The target was a 2'-5' RNA ligase family protein from an unclassified *Colwellia*, a member of a family that acts on 2'-5' linkages in RNA; the chain studied may be one domain of it. Nothing here was tested at the bench: the structures and the outcomes alike were computed.

Target sequence: MKLLAVIVEFNSTMKTNALEAWKRLKDKQSISFISDNSPCPHFMLLSGVSFDRLSQLRNILNELASEHPRCQIKGNGIGIFVRDTPVIHIRWNICPNITSLQQDILCQLCNEVDQNWVAKSSLAYKDSSYESLNVSLGLLSDLDFESYMHVESIAIYRIETGRPEKKLYEFMLNKLEQSS

The site combined three surfaces. Strand residues N76, I78 to V82, H89 and R91 offered backbone for strand pairing, together with greasy and basic side chains. Helix residues L133, N134, L137, G138 and S141 formed a second face, and loops supplied N116, V118, K120, R83, D84, Y130 and E131. The binder was a 73-residue minibinder with an N-terminal loop, two strands and a long helix.

Starting design: MKRKGYRKFAFVFMGKEYFIYWDKNNEEAKENLKKLMKQLKEAYKEEEKNGDDDDDDDDFFFFKIVFTFLLRR

Predicted structure:
Amino acid sequence: MKLLAVIVEFNSTMKTNALEAWKRLKDKQSISFISDNSPCPHFMLLSGVSFDRLSQLRNILNELASEHPRCQIKGNGIGIFVRDTPVIHIRWNICPNITSLQQDILCQLCNEVDQNWVAKSSLAYKDSSYESLNVSLGLLSDLDFESYMHVESIAIYRIETGRPEKKLYEFMLNKLEQSS
Amino acid sequence: MKRKGYRKFAFVFMGKEYFIYWDKNNEEAKENLKKLMKQLKEAYKEEEKNGDDDDDDDDFFFFKIVFTFLLRR
């Protein structure tokens, strides 16, 4: 099944640190599902859009991105979702502009707003374990995930089981103001 | 953004604060939370092994974790 996601890619310090986290988890813990399957650290604004809607989604994002301002968001450290395996992730303090953009996209897709959406970026899942969680956290303990990051663009990724994620298109947000 | 059914608490490990999210309505999640708490307790003992107060650390660590859990629901 081919699906689409709307993505904010990492940049600057957050990208460097997330890539280093990927490397350490892979090299020291064999935790590599994410780093093997994604081209860039990122977080999703939404996902699960059918690939058949690619042209519609491109048109929506082309229009909405030009109307939504660039802004800053701040990393808020590390969280852990308690699943069958622990999901180690970066937490984000997002700005209202990002929330508004997500809601506008969902509205134009005629999709329901996901009340359970949380701004997060996974560093480990599927191949992480509770038995080595403390070692994994130790490996990340000197990396800074509390820096600011500019959100200047959004992208469409293809998501398909059994294949790496692929960036298809990128849209620049409006330069009118910098939020922070 | 708030997620229905999820609980949150914070703990400190190696000088950093971490947040744990678990689904109170999922029994498998409750078991996994117990595994996580056990790992955190063992990691805290390793971190504190160089101190003279090793015999007090288990009770203090449990109290801090439980107290943080109750306050940060």

In the starting model, the binder's second strand paired with the target strand through F19 and Y21, while its helix lay near Y130 and L133.

The first variant carried Y6A/F13T/M14E/F19Y. The predicted effect was negative, and the starting design was kept. In that design, loop residue Y6 packed on the target's F81 and hydrogen-bonded to R83, F13 on the first strand packed on L137, M14 only grazed G138 and S141, and F19 paired with I78 and I80 while covering R91. The variant gave no reliable pose, so its new contacts are unknown. Loss of two aromatic side chains, at positions 6 and 13, may have contributed, but the four replacements cannot be separated.

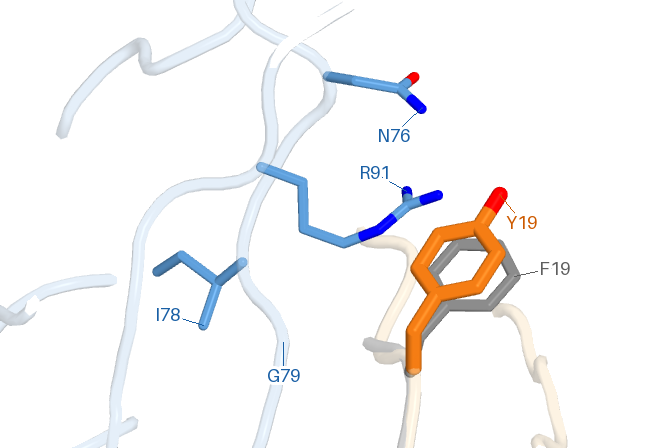
Close-up of F19Y, with the old side chain in gray, the new one in orange and target residues N76, I78, G79 and R91 in blue. Here and below, any dashes link polar atoms that lie close in one sampled model; a bond that most other predictions lack is treated as absent in the text.

The next variant, again built on the starting design, was R3P/Y21R/E28D/L36G. It was less likely to bind, by the model, and was not carried forward. Y21 had packed on the target's F81, H89 and R91 and hydrogen-bonded to R91; L36, on the helix, had packed on Y130 and L133. R3 sat near the like-charged R83, and E28 had no steady contact. No trustworthy pose emerged. One plausible cause is that Y21R set a positive charge near R91 in place of an aromatic ring, though any of the four could have mattered.

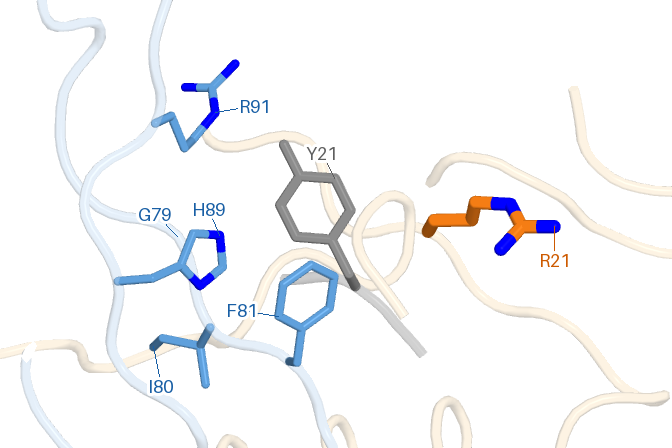
Close-up of Y21R, the variant laid onto the earlier design's pose, with target residues G79, I80, F81, H89 and R91.

K8E/Y18F/A29S/Q39F followed. The model gave a predicted gain, and this variant became the best design so far. On the first strand, K8 had faced R91 with like charge, whereas E8 formed a salt bridge with it. F18 kept the packing of Y18 on I78 and L137. On the helix, S29 gained a side-chain hydrogen bond to the backbone of V82, where A29 had made only slight contact, and F39 packed on Y130 and E131 as Q39 had. Y6 lost its packing on F81. The reversed charge at position 8 probably suited R91, but the gain belongs to the set of four.

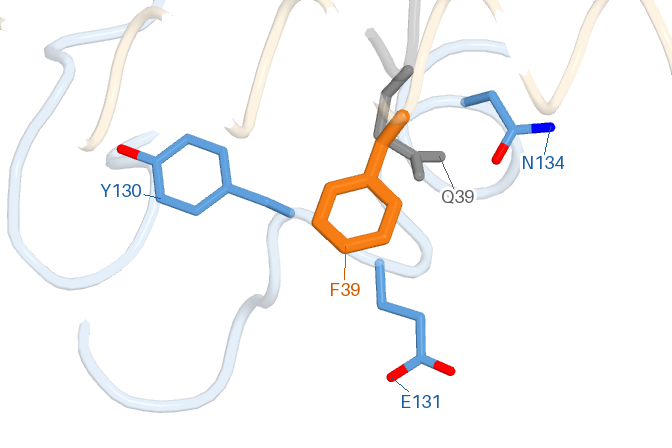
Close-up of Q39F, with target residues Y130, E131 and N134.

Two strand residues changed in F13T/F18I. Predicted affinity was much lower, and the best design so far stood. F13 had packed on N134 and L137, and its neighbor F18 on I78 and L137. The variant's pose was too uncertain to read. Both replacements removed an aromatic ring from the area around L137, which may explain the loss, without showing which one weighed more.

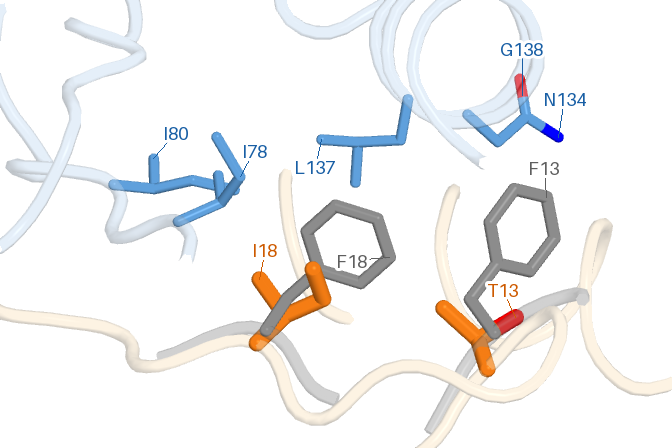
Close-up of F18I and F13T, with target residues I78, I80, N134, L137 and G138.

K16L/Y21R altered two residues of the second strand. The modelled interaction became far weaker, and the variant was dropped. K16 had packed on S141 and used its side chain to hydrogen-bond to the backbone of L143, which leucine cannot do. Y21 had covered F81, H89 and R91, where arginine would again bring like charge toward R91. Either change could account for the result; no dependable pose was available to decide between them.

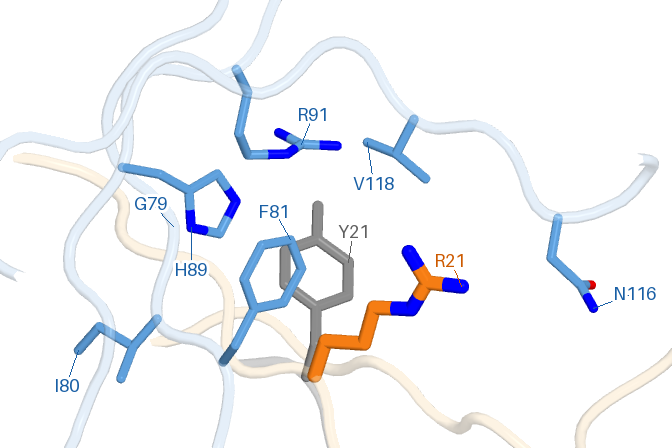
Close-up of Y21R, with target residues G79, I80, F81, H89, R91, N116 and V118.

L33Y, a single replacement on the helix, came next. The model saw essentially no change, and the best design so far was retained. L33 had touched V82 only lightly, and Y33 did the same. Elsewhere, E28 gained packing on D84 while K35 lost its packing on Y130. The larger aromatic side chain evidently found little more to hold at this spot.

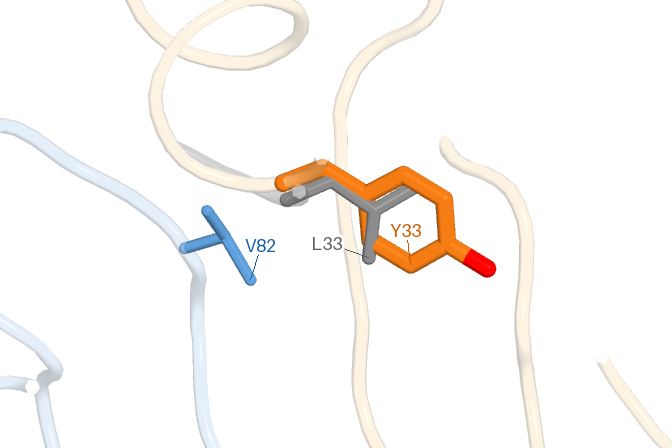
Close-up of L33Y, with target residue V82.

M1V/F18Y/Y21K/L40F was then tried. It brought a predicted loss and was not kept. The binder settled in a different pose: V1, Y18 and K21 had no steady contact with the target, while F40, at a helix position previously without contact, packed on V82. The contacts of F18 with I78 and L137, and of Y21 with F81, H89 and R91, had gone. The lysine at position 21 may have been unwelcome near R91, but the shifted pose prevents blaming any one replacement.

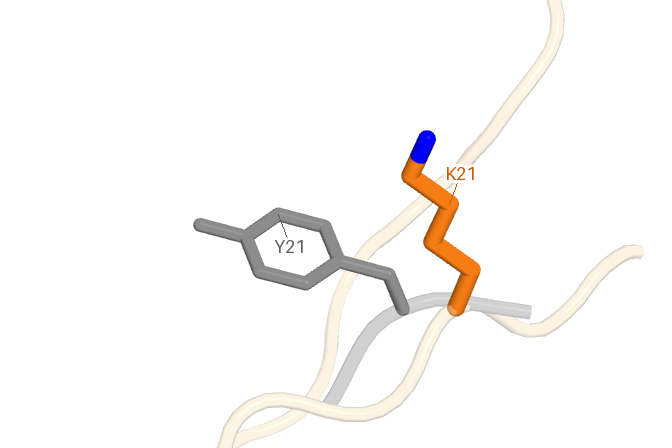
Close-up of Y21K, the old binder laid onto the new pose, with no target residue close enough to be drawn.

A43T tested one position further along the helix. Predicted affinity was practically unchanged, so the best design so far remained in place. A43 had packed on N134, and T43 lost that steady contact. The contact therefore seems to have contributed little to the prediction.

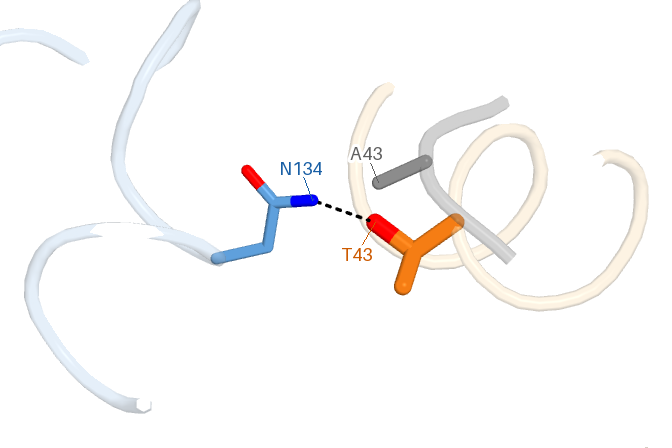
Close-up of A43T, with target residue N134.

R3Y changed a single residue in the N-terminal loop. It was far more likely to bind, by the model, and became the best design so far. R3 had packed on N116 but lay near the like-charged R83. Y3 instead packed on F81, H89, V118 and K120 and hydrogen-bonded to H89. K4 also gained packing on N116, and Y6 regained its packing on F81. Because this was the only replacement, the gain can be assigned to it; the likely reason is that a polar aromatic side chain suited this mixed patch better than a second positive charge near R83.

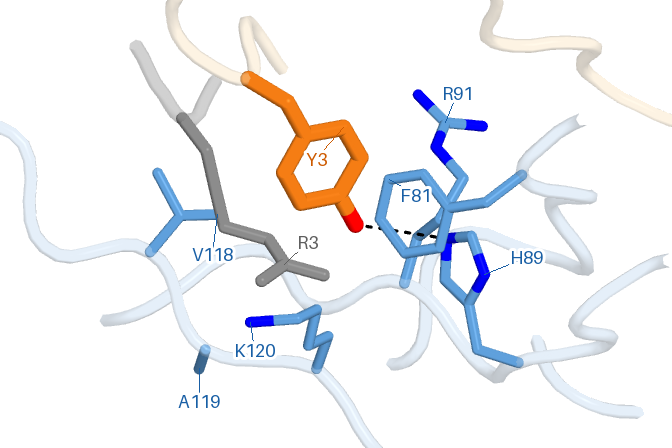
Close-up of R3Y, the old binder laid onto the new pose, with target residues F81, H89, R91, V118, A119 and K120.

The following variant paired a loop replacement with a helix one, K2S/K35L. The predicted effect was positive, and both replacements were carried forward. S2 touched V118 as lightly as K2 had, and L35 packed on Y130 just as K35 had. The contact lists thus do not explain the gain. A greasy leucine may suit the ring of Y130 better than a charged lysine, but the pair was never split.

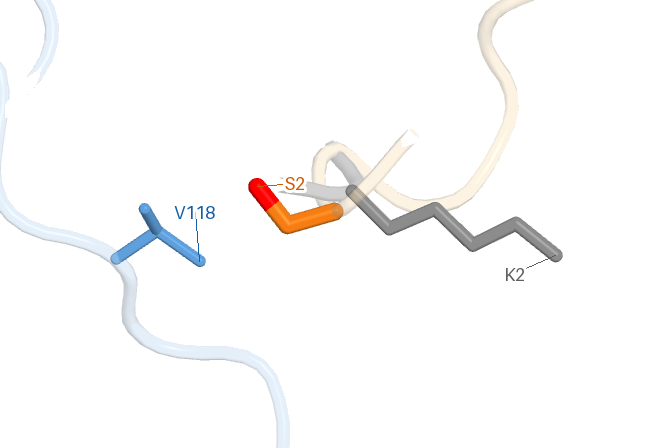
Close-up of K2S, with target residue V118.

Y3H/Y6E/F11I/L36V reached into the loop, first strand and helix together. The model predicted a large loss, and the best design so far was unchanged. The pose shifted, and H3, E6 and V36 had no steady contact. Before, Y3 had covered F81, V118 and K120 and hydrogen-bonded to H89, Y6 had packed on F81 and hydrogen-bonded to R83, and L36 had packed on Y130 and L133. F11 had packed on L137; I11 merely brushed I80 and V82. Losing three aromatic side chains of the tyrosine and phenylalanine kind probably hurt, though their shares are unknown.

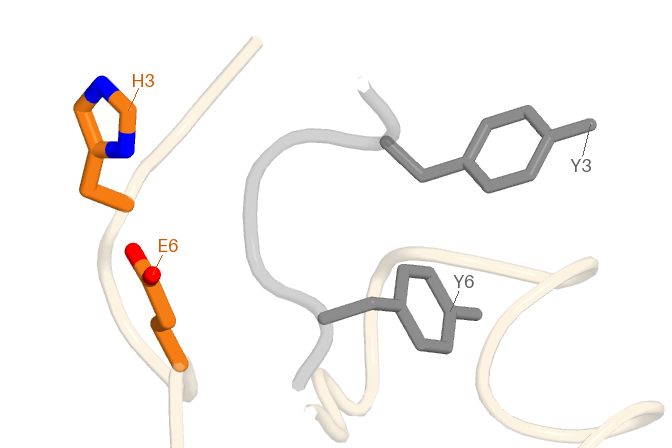
Close-up of Y3H and Y6E, the old binder laid onto the new pose, with no target residue close enough to be drawn.

M14Y/F19Y placed tyrosine at two positions. The modelled interaction was neither clearly stronger nor clearly weaker, and the variant was not adopted. Y14 packed on G138 and S141, which M14 had only grazed. Y19 kept the backbone pairing with I78 and I80 and the packing on R91. Phenylalanine and tyrosine share an aromatic ring, which may be why position 19 tolerated the swap here.

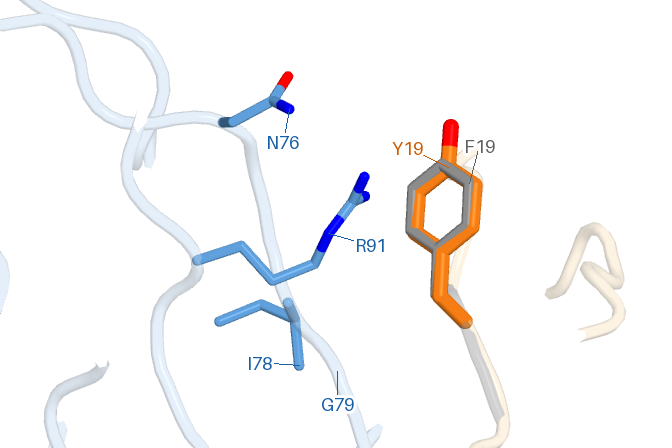
Close-up of F19Y, with target residues N76, I78, G79 and R91.

In S2L/E28N/N32E/L35I, one loop and three helix residues changed. Predicted affinity was lower, and the best design so far was kept. L2 gained packing on R91 and V118, and I35 still packed on Y130. N28, however, lost the packing of E28 on D84, and E32 lost the side-chain hydrogen bond that N32 had made to the backbone of R83, packing on R83, D84 and Y130 instead. I20 also lost its contact with I80. Placing E32 against the like-charged D84 may have been costly, but the replacements were not tested apart.

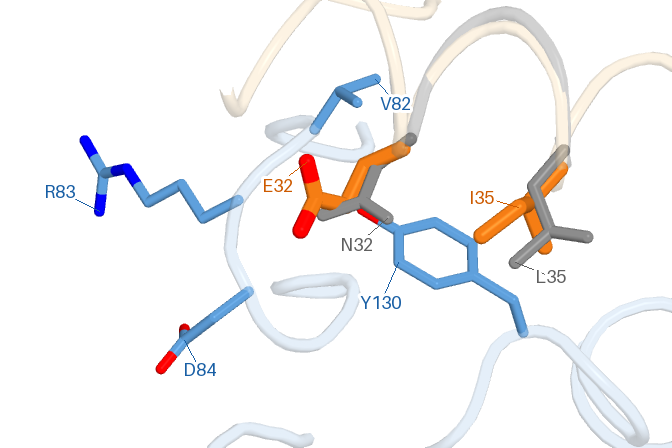
Close-up of N32E and L35I, with target residues V82, R83, D84 and Y130.

M1H/F18N changed the first residue and the middle of the second strand. It was much less likely to bind, by the model, and was rejected. F18 had packed on I78, I80 and L137, whereas N18 only skimmed I78 and L137. M1 had lightly touched N76 and R91; H1 had no steady contact. Y21 also lost packing on G79. A small polar side chain among greasy ones is the likelier problem, although M1H came with it.

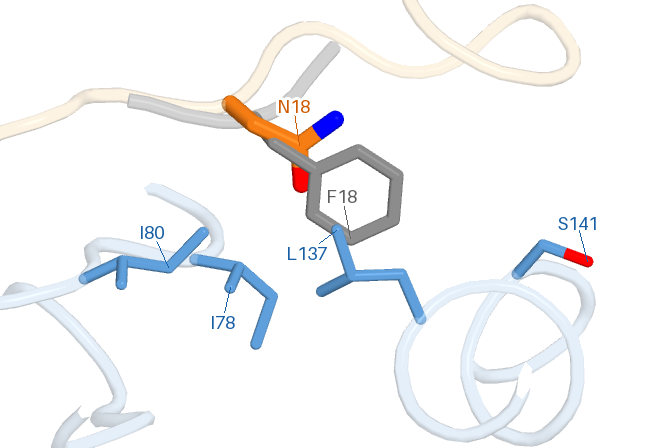
Close-up of F18N, with target residues I78, I80, L137 and S141.

F19Y/K30R returned to position 19 and added a helix replacement. The prediction stayed level, and the best design so far was not replaced. Y19 again kept its pairing with I78 and I80 and its packing on R91. Neither K30 nor R30 had a steady contact, and M1 gained packing on V118. Both replacements preserved the general character of the side chain, consistent with the small effect.

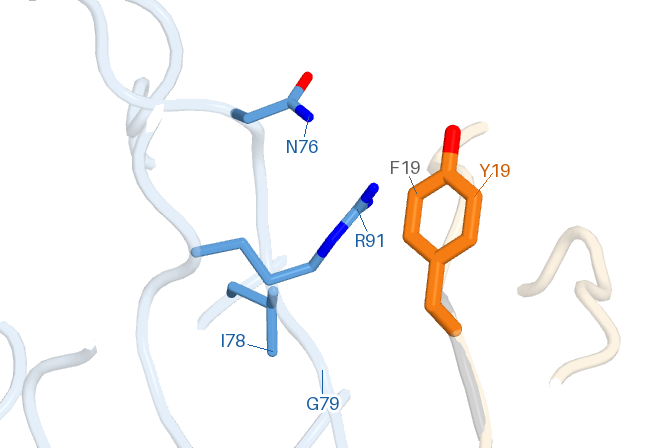
Close-up of F19Y, with target residues N76, I78, G79 and R91.

The overall best was therefore the design carrying K2S, R3Y, K8E, Y18F, A29S, K35L and Q39F. Its predicted gain over the starting design was large, and its modelled interface was confident.

Final design: MSYKGYREFAFVFMGKEFFIYWDKNNEESKENLKLLMKFLKEAYKEEEKNGDDDDDDDDFFFFKIVFTFLLRR

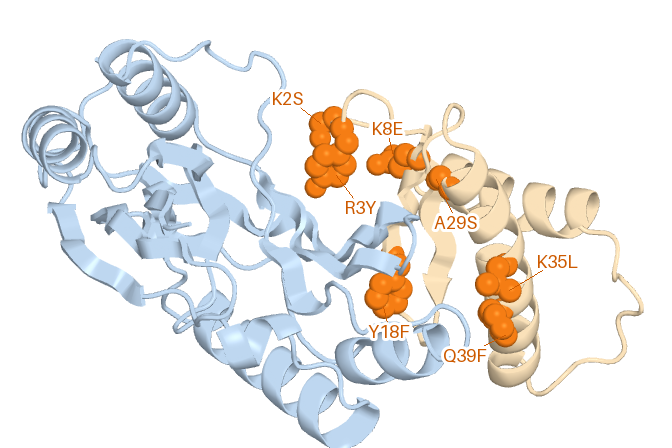
The whole final complex, with the target in pale blue, the binder in pale orange and the side chains that differ from the start as orange spheres.

Taken together, the predictions favored a binder that presents aromatic side chains to the strand and loop surface of this target. The clearest lesson is at position 3, where tyrosine, tested alone, served the patch of F81, H89, V118 and K120 far better than arginine; proline and histidine appeared there only in losing groups. Tyrosine at positions 6 and 21 is also worth keeping. Every variant that replaced either one fared worse, and arginine or lysine at 21 would face R91 with like charge, but other replacements were always present.

Around I78 and L137, the predictions favored phenylalanine at 13 and 18. Threonine at 13, and isoleucine or asparagine at 18, occurred only in losing variants, while tyrosine at 18 was present in the starting design and later in a losing group. Position 19 needs its strand pairing and accepted either aromatic residue in two level variants. K16, which reaches the backbone of L143, is best left alone, with the caution that its one replacement was paired with Y21R.

On the helix, the predictions favored leucine at 35 and 36 near Y130, and asparagine at 32 for the backbone of R83, though each rests on grouped changes. Positions 33 and 43 mattered little when changed singly. Charge deserves attention throughout: an acid at 8 can pair with R91, whereas added positive charge near R83 or R91, or an acid against D84, is better avoided.